User: The target is the HTH-type transcriptional regulator Xre from Sporomusa, and the binder is an antibody Fv.

Target: MLGERLKQLREKKKLTQQEMANLLGIARGTYAHYEINSREPDNATLGRLADFFGVTTDELLGRQKNTQVDKEISQEELTKLFESLSPEEQKAFLIKHIIPILGDDHRSK

Starting VH and VL: VH: EVQLVESGGGLVKPGGSLKLSCAASGFTFSYYAMSWVRQTPEKRLEWVAMIKHDGSKKYYPDSVKGRFTISRDNAKNTLYLQMSSLRSEDTAMYYCARGMLQPVYDYWGQGTLVTVSA VL: DIQMTQSPASQSASLGESVTITCLASQTIDTNLAWYQQKPGKSPQLLIYAARVLQDGVPSRFSGSGSGTKFSFKISSLQAEDFVSYYCQQFKTLPTTFGGGTKLEIK

Model: Every structure and every outcome discussed here comes from a structure prediction model, not from a laboratory measurement.

User: The first variant is Tyr31Ile in VH with Arg52His in VL. What do the old residues do, and what changes?

Model: Numbering runs sequentially along each chain. Tyr31, in CDR-H1, packs against the target's Ala44 and Gly47, and its backbone hydrogen-bonds to Arg48. Arg52, in CDR-L2, forms a salt bridge with the target's Glu19 and a side-chain hydrogen bond to the backbone of Lys14.

The variant scores above the starting design, so it becomes the template. Ile31 keeps the earlier contacts and also packs on Arg48, while His52 keeps only a hydrogen bond to Glu19. A compact, greasy Ile probably suits the small Ala44 and Gly47, though the two swaps can't be separated.

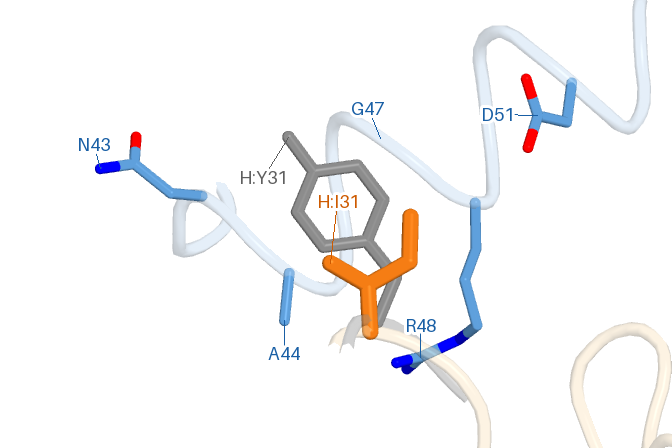
VH Tyr31Ile near target residues Ala44, Gly47 and Arg48, with the old side chain in gray, the new one in orange and the target in blue. Each close-up shows one of several predicted models, with close polar atoms joined by dashes; some don't hold up in repeat predictions, and the text doesn't count them.

User: Next is Tyr32Met in VH with Asn32Lys in VL. What is at stake there?

Model: VH Tyr32, also in CDR-H1, packs on the target's Arg48 and hydrogen-bonds to Asp51. VL Asn32, in CDR-L1, packs on the target's Asn22.

The pair is predicted to be badly damaging, and the template stays. The model no longer places the binder with any confidence, so there are no new contacts to read. One possible reason is that Met offers neither the ring nor the polar group of Tyr, but Asn32Lys may share the blame.

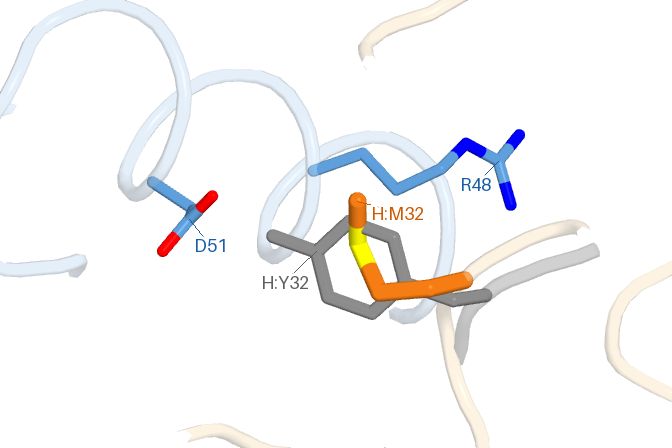
VH Tyr32Met near target residues Arg48 and Asp51.

User: What about Leu101Phe in VH, together with Tyr49Ile and Asp56Ile in VL?

Model: Leu101, in CDR-H3, packs against the target's Leu23, Leu24, Arg48 and Phe52. Tyr49, a framework residue, packs on Leu23 and Phe52. Asp56, in CDR-L2, forms a salt bridge with Lys13.

Predicted affinity falls a long way, and the template is unchanged. Yet Phe101 keeps all of Leu101's contacts and adds Leu49, and Ile49 still reaches Leu23 and Phe52. The clearest loss is at position 56, where uncharged Ile only grazes Lys13. That missing charge pair is a likely contributor, not a proven cause.

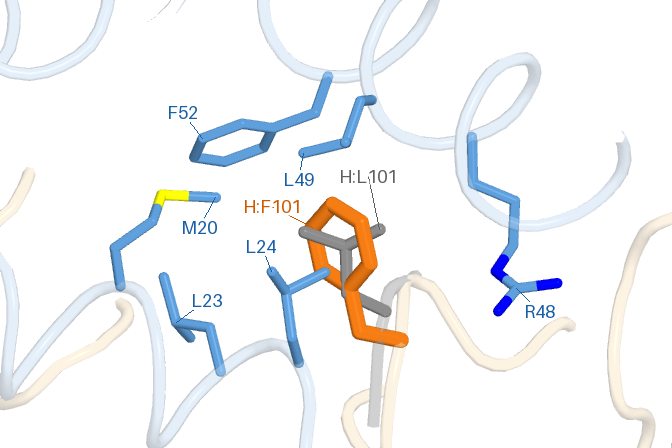
VH Leu101Phe near target residues Leu23, Leu24, Arg48, Leu49 and Phe52.

User: Now two VL swaps, Tyr49Phe and Phe91Arg. Does either remove something important?

Model: Tyr49 still packs on the target's Leu23 and Phe52. Phe91, in CDR-L3, packs on Leu23.

The variant scores level with the template, so it is tolerated but not carried forward. Phe49 packs on Leu15 as well as Leu23 and Phe52. Arg91 gives up its packing for a side-chain hydrogen bond to the backbone of Asn22, and VH Gln102 gains one to the backbone of Leu24. Keeping an aromatic ring at position 49 may be why that swap does no visible harm.

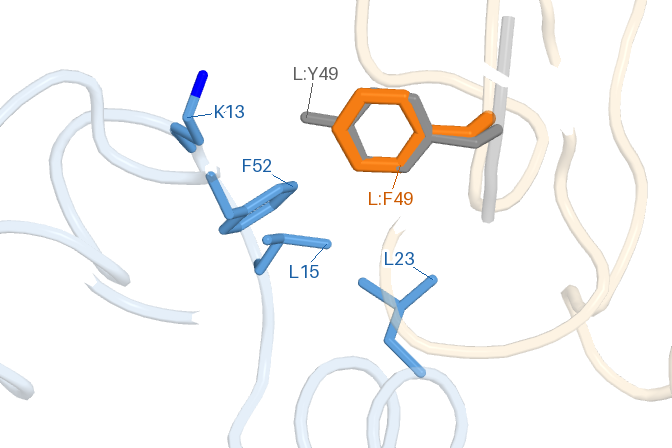
VL Tyr49Phe near target residues Leu15, Leu23 and Phe52.

User: The next variant joins Gln102Tyr in VH to Pro95Ser/Thr96Ile in VL. Where do those sit?

Model: Gln102, in CDR-H3, pairs backbone to backbone with the target's Leu23 and packs on Leu23, Leu24 and Gly25. Pro95 and Thr96 are in CDR-L3 and have no steady contact with the target.

This one is predicted to be advantageous and becomes the new template. Tyr102 keeps the backbone pairing and packs on Leu24 and Gly25, while Ser95 and Ile96 still make no steady contact. Elsewhere, VH Leu101 gains a backbone hydrogen bond to Arg48 and packing on Leu49, and VL Ala50 now packs on Glu19. Those extra contacts may help, but nothing isolates which swap brings them.

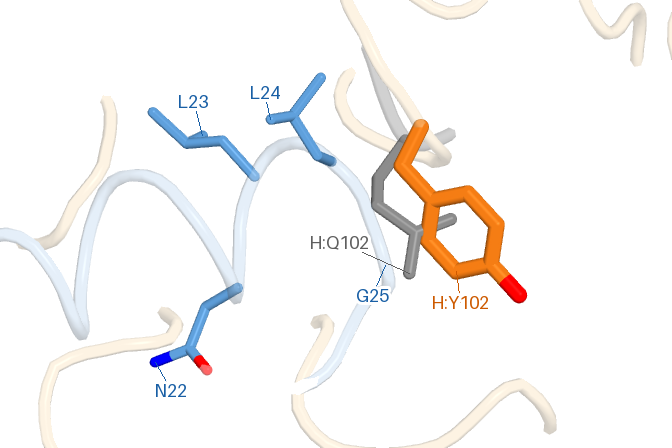
VH Gln102Tyr near target residues Leu23, Leu24 and Gly25.

User: Leu101Phe in VH comes up again, this time with His52Asp in VL. What does the template have at those positions?

Model: Leu101 now packs on the target's Leu23, Leu24, Arg48, Leu49 and Phe52, and its backbone hydrogen-bonds to Arg48. VL His52 hydrogen-bonds to Glu19.

The variant scores far below the template, which stays in place. The binding pose is too uncertain to give new contacts. Asp52 would put a negative charge near the negative Glu19, a plausible source of trouble. Leu101Phe has now been in two heavily losing variants, each time with company.

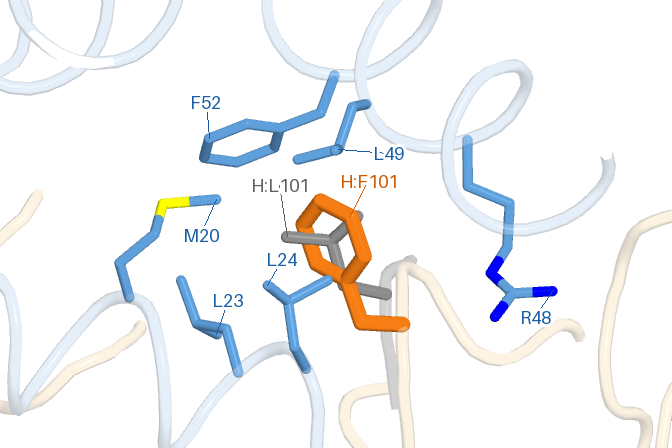
VH Leu101Phe near target residues Leu23, Leu24, Arg48, Leu49 and Phe52.

User: And Val53Asp with Phe91Tyr, both in VL?

Model: Val53, in CDR-L2, packs on the target's Leu15. Phe91 packs on Asn22 and Leu23.

Predicted affinity drops sharply, and the template holds. Again the model settles on no reliable pose. A charged Asp is a poor match for greasy Leu15, which may explain part of the fall; the share due to Phe91Tyr is unknown.

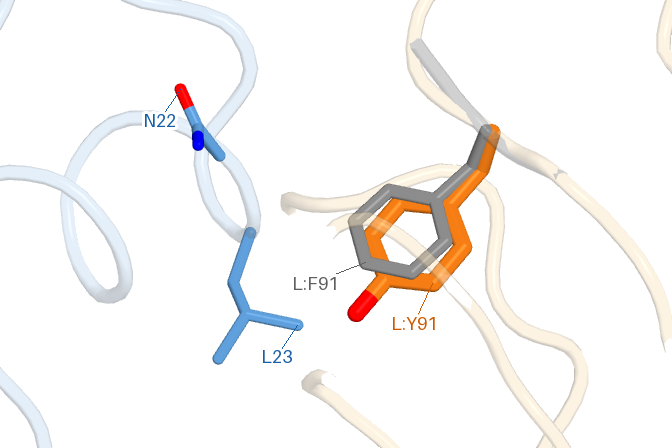
VL Phe91Tyr near target residues Asn22 and Leu23.

User: Try Thr31Arg and Tyr49Val, again both in VL. Could a positive charge at position 31 matter?

Model: Thr31, in CDR-L1, packs on and hydrogen-bonds to the target's Glu19. Tyr49 packs on Leu15, Leu23 and Phe52 in this template.

The pair is predicted to be severely damaging, so it is dropped. Arg31 does form a salt bridge with Glu19 and packs on it, but Val49 keeps only Leu23. The likeliest reason is that Val is too small to replace the aromatic ring, and the new charge pair doesn't make up for it.

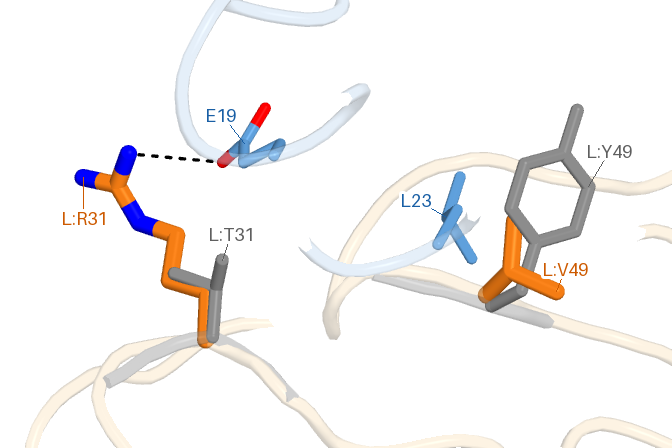
VL Thr31Arg/Tyr49Val near target residues Glu19 and Leu23.

User: The next variant has Tyr32Asp in VH and Val53Pro/Asp56Gly in VL. What do these three touch?

Model: Tyr32 packs on the target's Arg48 and hydrogen-bonds to Asp51. Val53 packs on Leu15, and Asp56 holds its salt bridge with Lys13.

The variant falls far below the template, which remains as it was, and no trustworthy pose emerges. Charge offers a likely reason: Asp32 would bring a negative group near Asp51, while Gly56 leaves Lys13 without its partner. The three effects can't be divided.

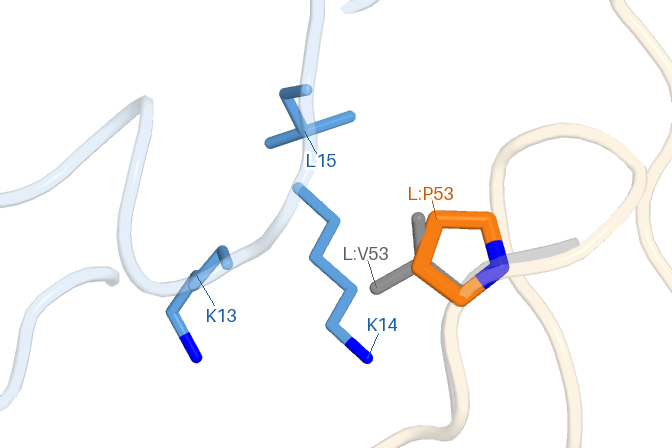
VL Val53Pro near target residues Lys13, Lys14 and Leu15.

User: Here are two positions we haven't discussed: Pro103Leu in VH and Leu94Asn in VL. Are they at the interface?

Model: Only at its edge. Pro103 is in CDR-H3 and Leu94 in CDR-L3, and neither has a steady contact with the target.

Even so, predicted affinity rises by a large margin, and this variant becomes the template. Leu103 merely brushes the target's Leu23, and Asn94 still touches nothing steadily. Two VL contacts even disappear: Ala50 with Glu19, and Phe91 with Asn22. The contacts don't explain the gain, and the swaps were not tested apart.

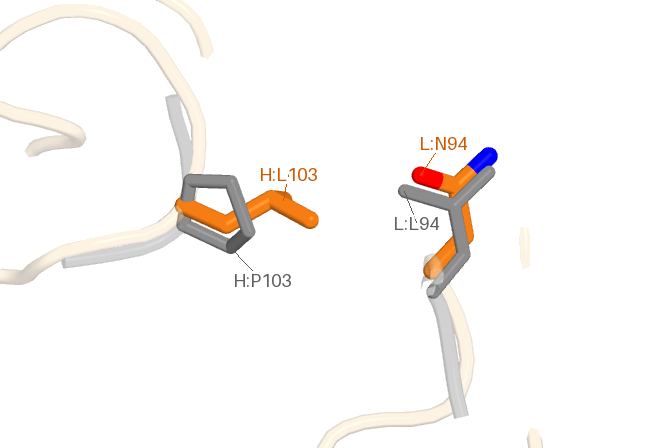
VH Pro103Leu and VL Leu94Asn, with no target residue close enough to be drawn.

User: What happens with Leu101Gln/Leu103Pro in VH and Tyr49Trp in VL?

Model: Leu101 packs on the target's Leu23, Leu24, Arg48, Leu49 and Phe52, with its backbone hydrogen bond to Arg48. Leu103 only brushes Leu23, and the swap there restores the original Pro. Tyr49 packs on Leu15, Leu23 and Phe52.

The result is a large predicted loss, and the template stays. The pose can't be read with confidence. Polar Gln is probably a poor substitute for Leu among so many greasy neighbors, but the other two swaps may also contribute.

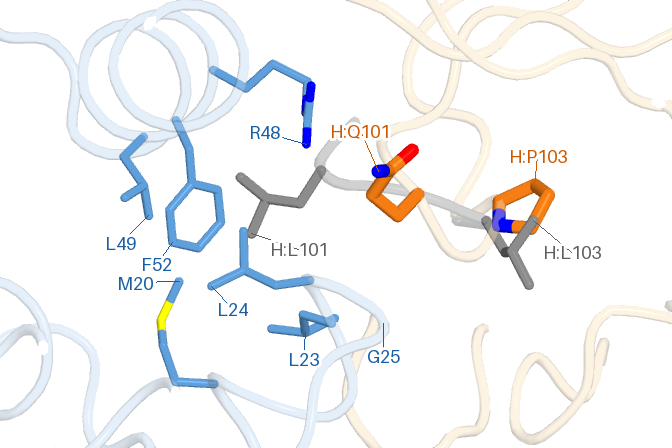
VH Leu101Gln/Leu103Pro near target residues Leu23, Leu24, Arg48, Leu49 and Phe52.

User: Then Ile31Leu/Tyr102Lys in VH with Tyr49Gly in VL?

Model: Ile31 packs on the target's Ala44, Gly47 and Arg48, and its backbone hydrogen-bonds to Arg48. Tyr102 packs on Leu24 and Gly25, and Tyr49 on Leu15, Leu23 and Phe52.

This is predicted to be strongly damaging, and the template is kept. No dependable pose is left to inspect. Gly49 has no side chain to pack with, which probably costs a good deal. Ile31Leu is a mild change, but this variant can't show whether it is harmless.

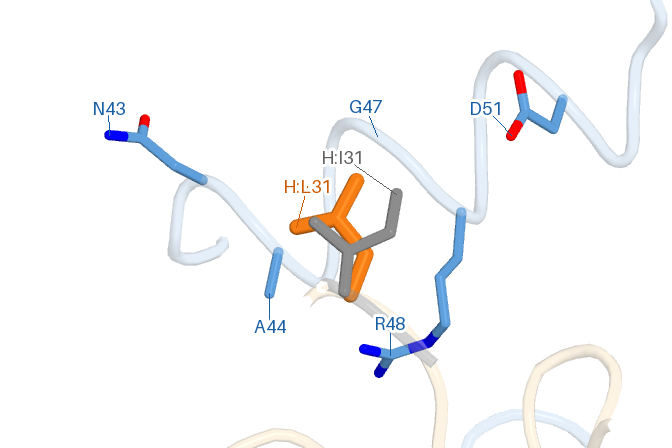
VH Ile31Leu near target residues Ala44, Gly47 and Arg48.

User: What if Tyr102 becomes Val in VH while Thr31 becomes Asp in VL?

Model: Tyr102 packs on the target's Leu24 and Gly25, and Thr31 hydrogen-bonds to Glu19.

The variant scores far below the template, so nothing is carried forward. Val102 pairs backbone to backbone with Leu23 and packs on Leu24, but no longer on Gly25. Asp31 packs on Glu19 with like charges close together. VL Ala50 regains its packing on Glu19, and Phe91 on Asn22. The likely penalty is that charge clash, perhaps added to the loss of the ring at 102.

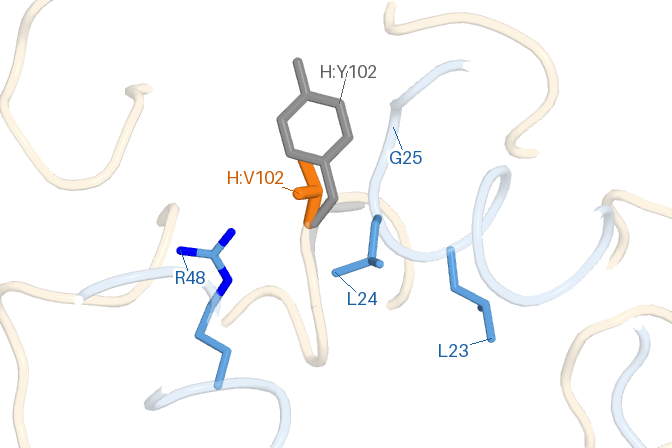
VH Tyr102Val near target residues Leu23, Leu24 and Gly25.

User: A gentler-looking swap at 102 is Tyr102Phe in VH, here with Thr31Pro/Phe91Met in VL. What is being replaced?

Model: Tyr102 packs on the target's Leu24 and Gly25, Thr31 hydrogen-bonds to Glu19, and Phe91 packs on Leu23.

The variant is predicted to be damaging, though less drastically than many, and the template stays. Phe102 keeps both packing contacts and pairs backbone to backbone with Leu23. Pro31 only skims Glu19 and Asn22, and Met91 has no steady contact. VL Asp30 now packs on Asn22, while VL Asn32 packs on Leu23 and shifts its hydrogen bond from Asn22's side chain to its backbone. The lost VL contacts at 31 and 91 look the likelier cause.

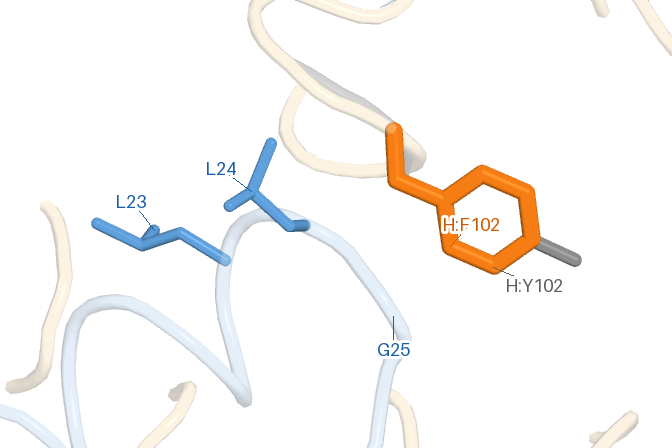
VH Tyr102Phe near target residues Leu23, Leu24 and Gly25.

User: Now three neighbors in VH: Leu101Glu/Tyr102Leu/Leu103Ile. Could Glu101 pair with Arg48?

Model: Leu101 packs on the target's Leu23, Leu24, Arg48, Leu49 and Phe52, and its backbone hydrogen-bonds to Arg48. Tyr102 packs on Leu24 and Gly25, and Leu103 brushes Leu23.

Glu101 does form that salt bridge, yet predicted affinity falls steeply and the template stands. Glu101 packs only on Leu24, Leu102 just grazes Leu23 and Gly25, and Ile103 has no steady contact, although VL Thr31 now packs on Glu19. One charge pair probably can't repay so much lost greasy packing.

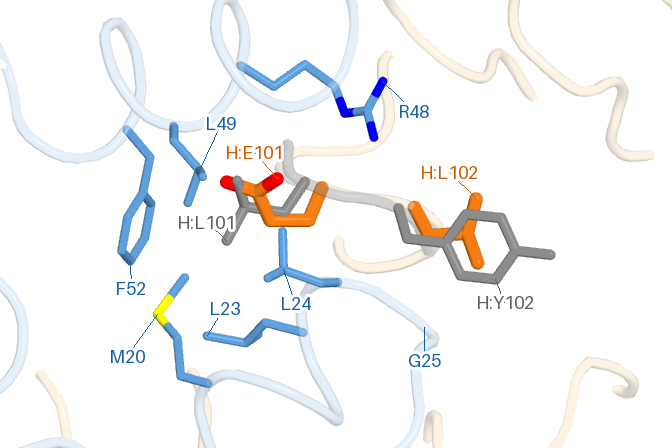
VH Leu101Glu/Tyr102Leu near target residues Leu23, Leu24, Gly25, Arg48, Leu49 and Phe52.

User: And Tyr32His with Leu103Ile, both in VH?

Model: Tyr32 packs on the target's Arg48 and hydrogen-bonds to Asp51, while Leu103 brushes Leu23.

The pair is tolerated: it scores about the same as the template and doesn't replace it. His32 still packs on Arg48 but loses the hydrogen bond to Asp51, and Ile103 has no steady contact. In VL, Thr31 now packs on Glu19 and Phe91 on Asn22. Because His keeps an aromatic ring over Arg48, that packing may matter more than the hydrogen bond.

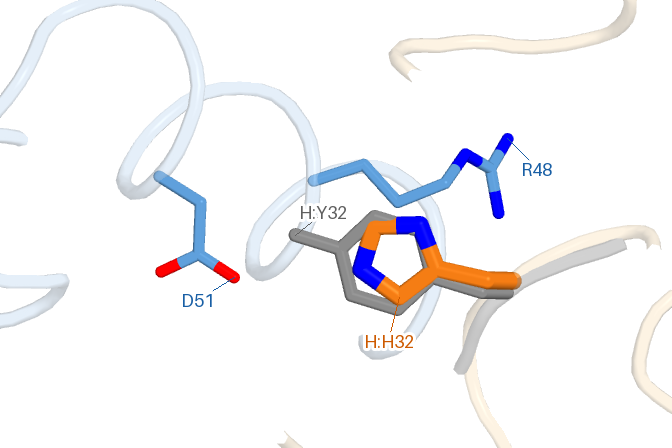
VH Tyr32His near target residues Arg48 and Asp51.

User: Which design is best overall, and how does it differ from the start?

Model: It is the template set by Pro103Leu/Leu94Asn, predicted to be far better than the starting design. It carries Tyr31Ile, Gln102Tyr and Pro103Leu in VH, and Arg52His, Leu94Asn, Pro95Ser and Thr96Ile in VL.

Final VH and VL: VH: EVQLVESGGGLVKPGGSLKLSCAASGFTFSIYAMSWVRQTPEKRLEWVAMIKHDGSKKYYPDSVKGRFTISRDNAKNTLYLQMSSLRSEDTAMYYCARGMLYLVYDYWGQGTLVTVSA VL: DIQMTQSPASQSASLGESVTITCLASQTIDTNLAWYQQKPGKSPQLLIYAAHVLQDGVPSRFSGSGSGTKFSFKISSLQAEDFVSYYCQQFKTNSITFGGGTKLEIK

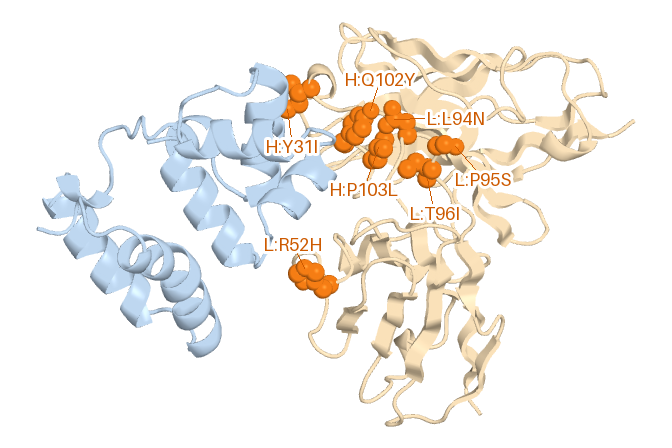
The whole final complex, with the target in pale blue, the binder in pale orange and the side chains that differ from the start as orange spheres.

User: So what does this target want from a binder?

Model: The predictions favor a greasy center with polar and charged contacts around it. In VH, Leu101 sits among the target's Leu23, Leu24, Leu49 and Phe52, and every variant replacing it, with Phe, Gln or Glu, loses heavily, always alongside other swaps. Position 31 favors a compact aliphatic residue against Ala44 and Gly47. Position 32 favors a ring over Arg48: His is tolerated, while the variants with Met or Asp fail. At 102, Tyr is favored; Phe keeps its packing, but in a variant that loses.

In VL, position 49 favors Tyr or Phe against Leu15, Leu23 and Phe52. Variants with Ile, Val or Gly there do badly, as does one with the larger Trp, so a ring alone is no guarantee. Val53 supplies greasy contact to Leu15, and Asp56 should keep its negative charge for Lys13. Near Glu19, polar Thr31 and His52 serve well, and acids are best avoided. Position 91 is looser, since Arg is tolerated there in place of Phe.

Two cautions remain. The largest predicted gain comes from swaps at VH 103 and VL 94 that barely meet the target, so contacts alone don't tell the whole story. And because every variant combines swaps, these are preferences to test one at a time.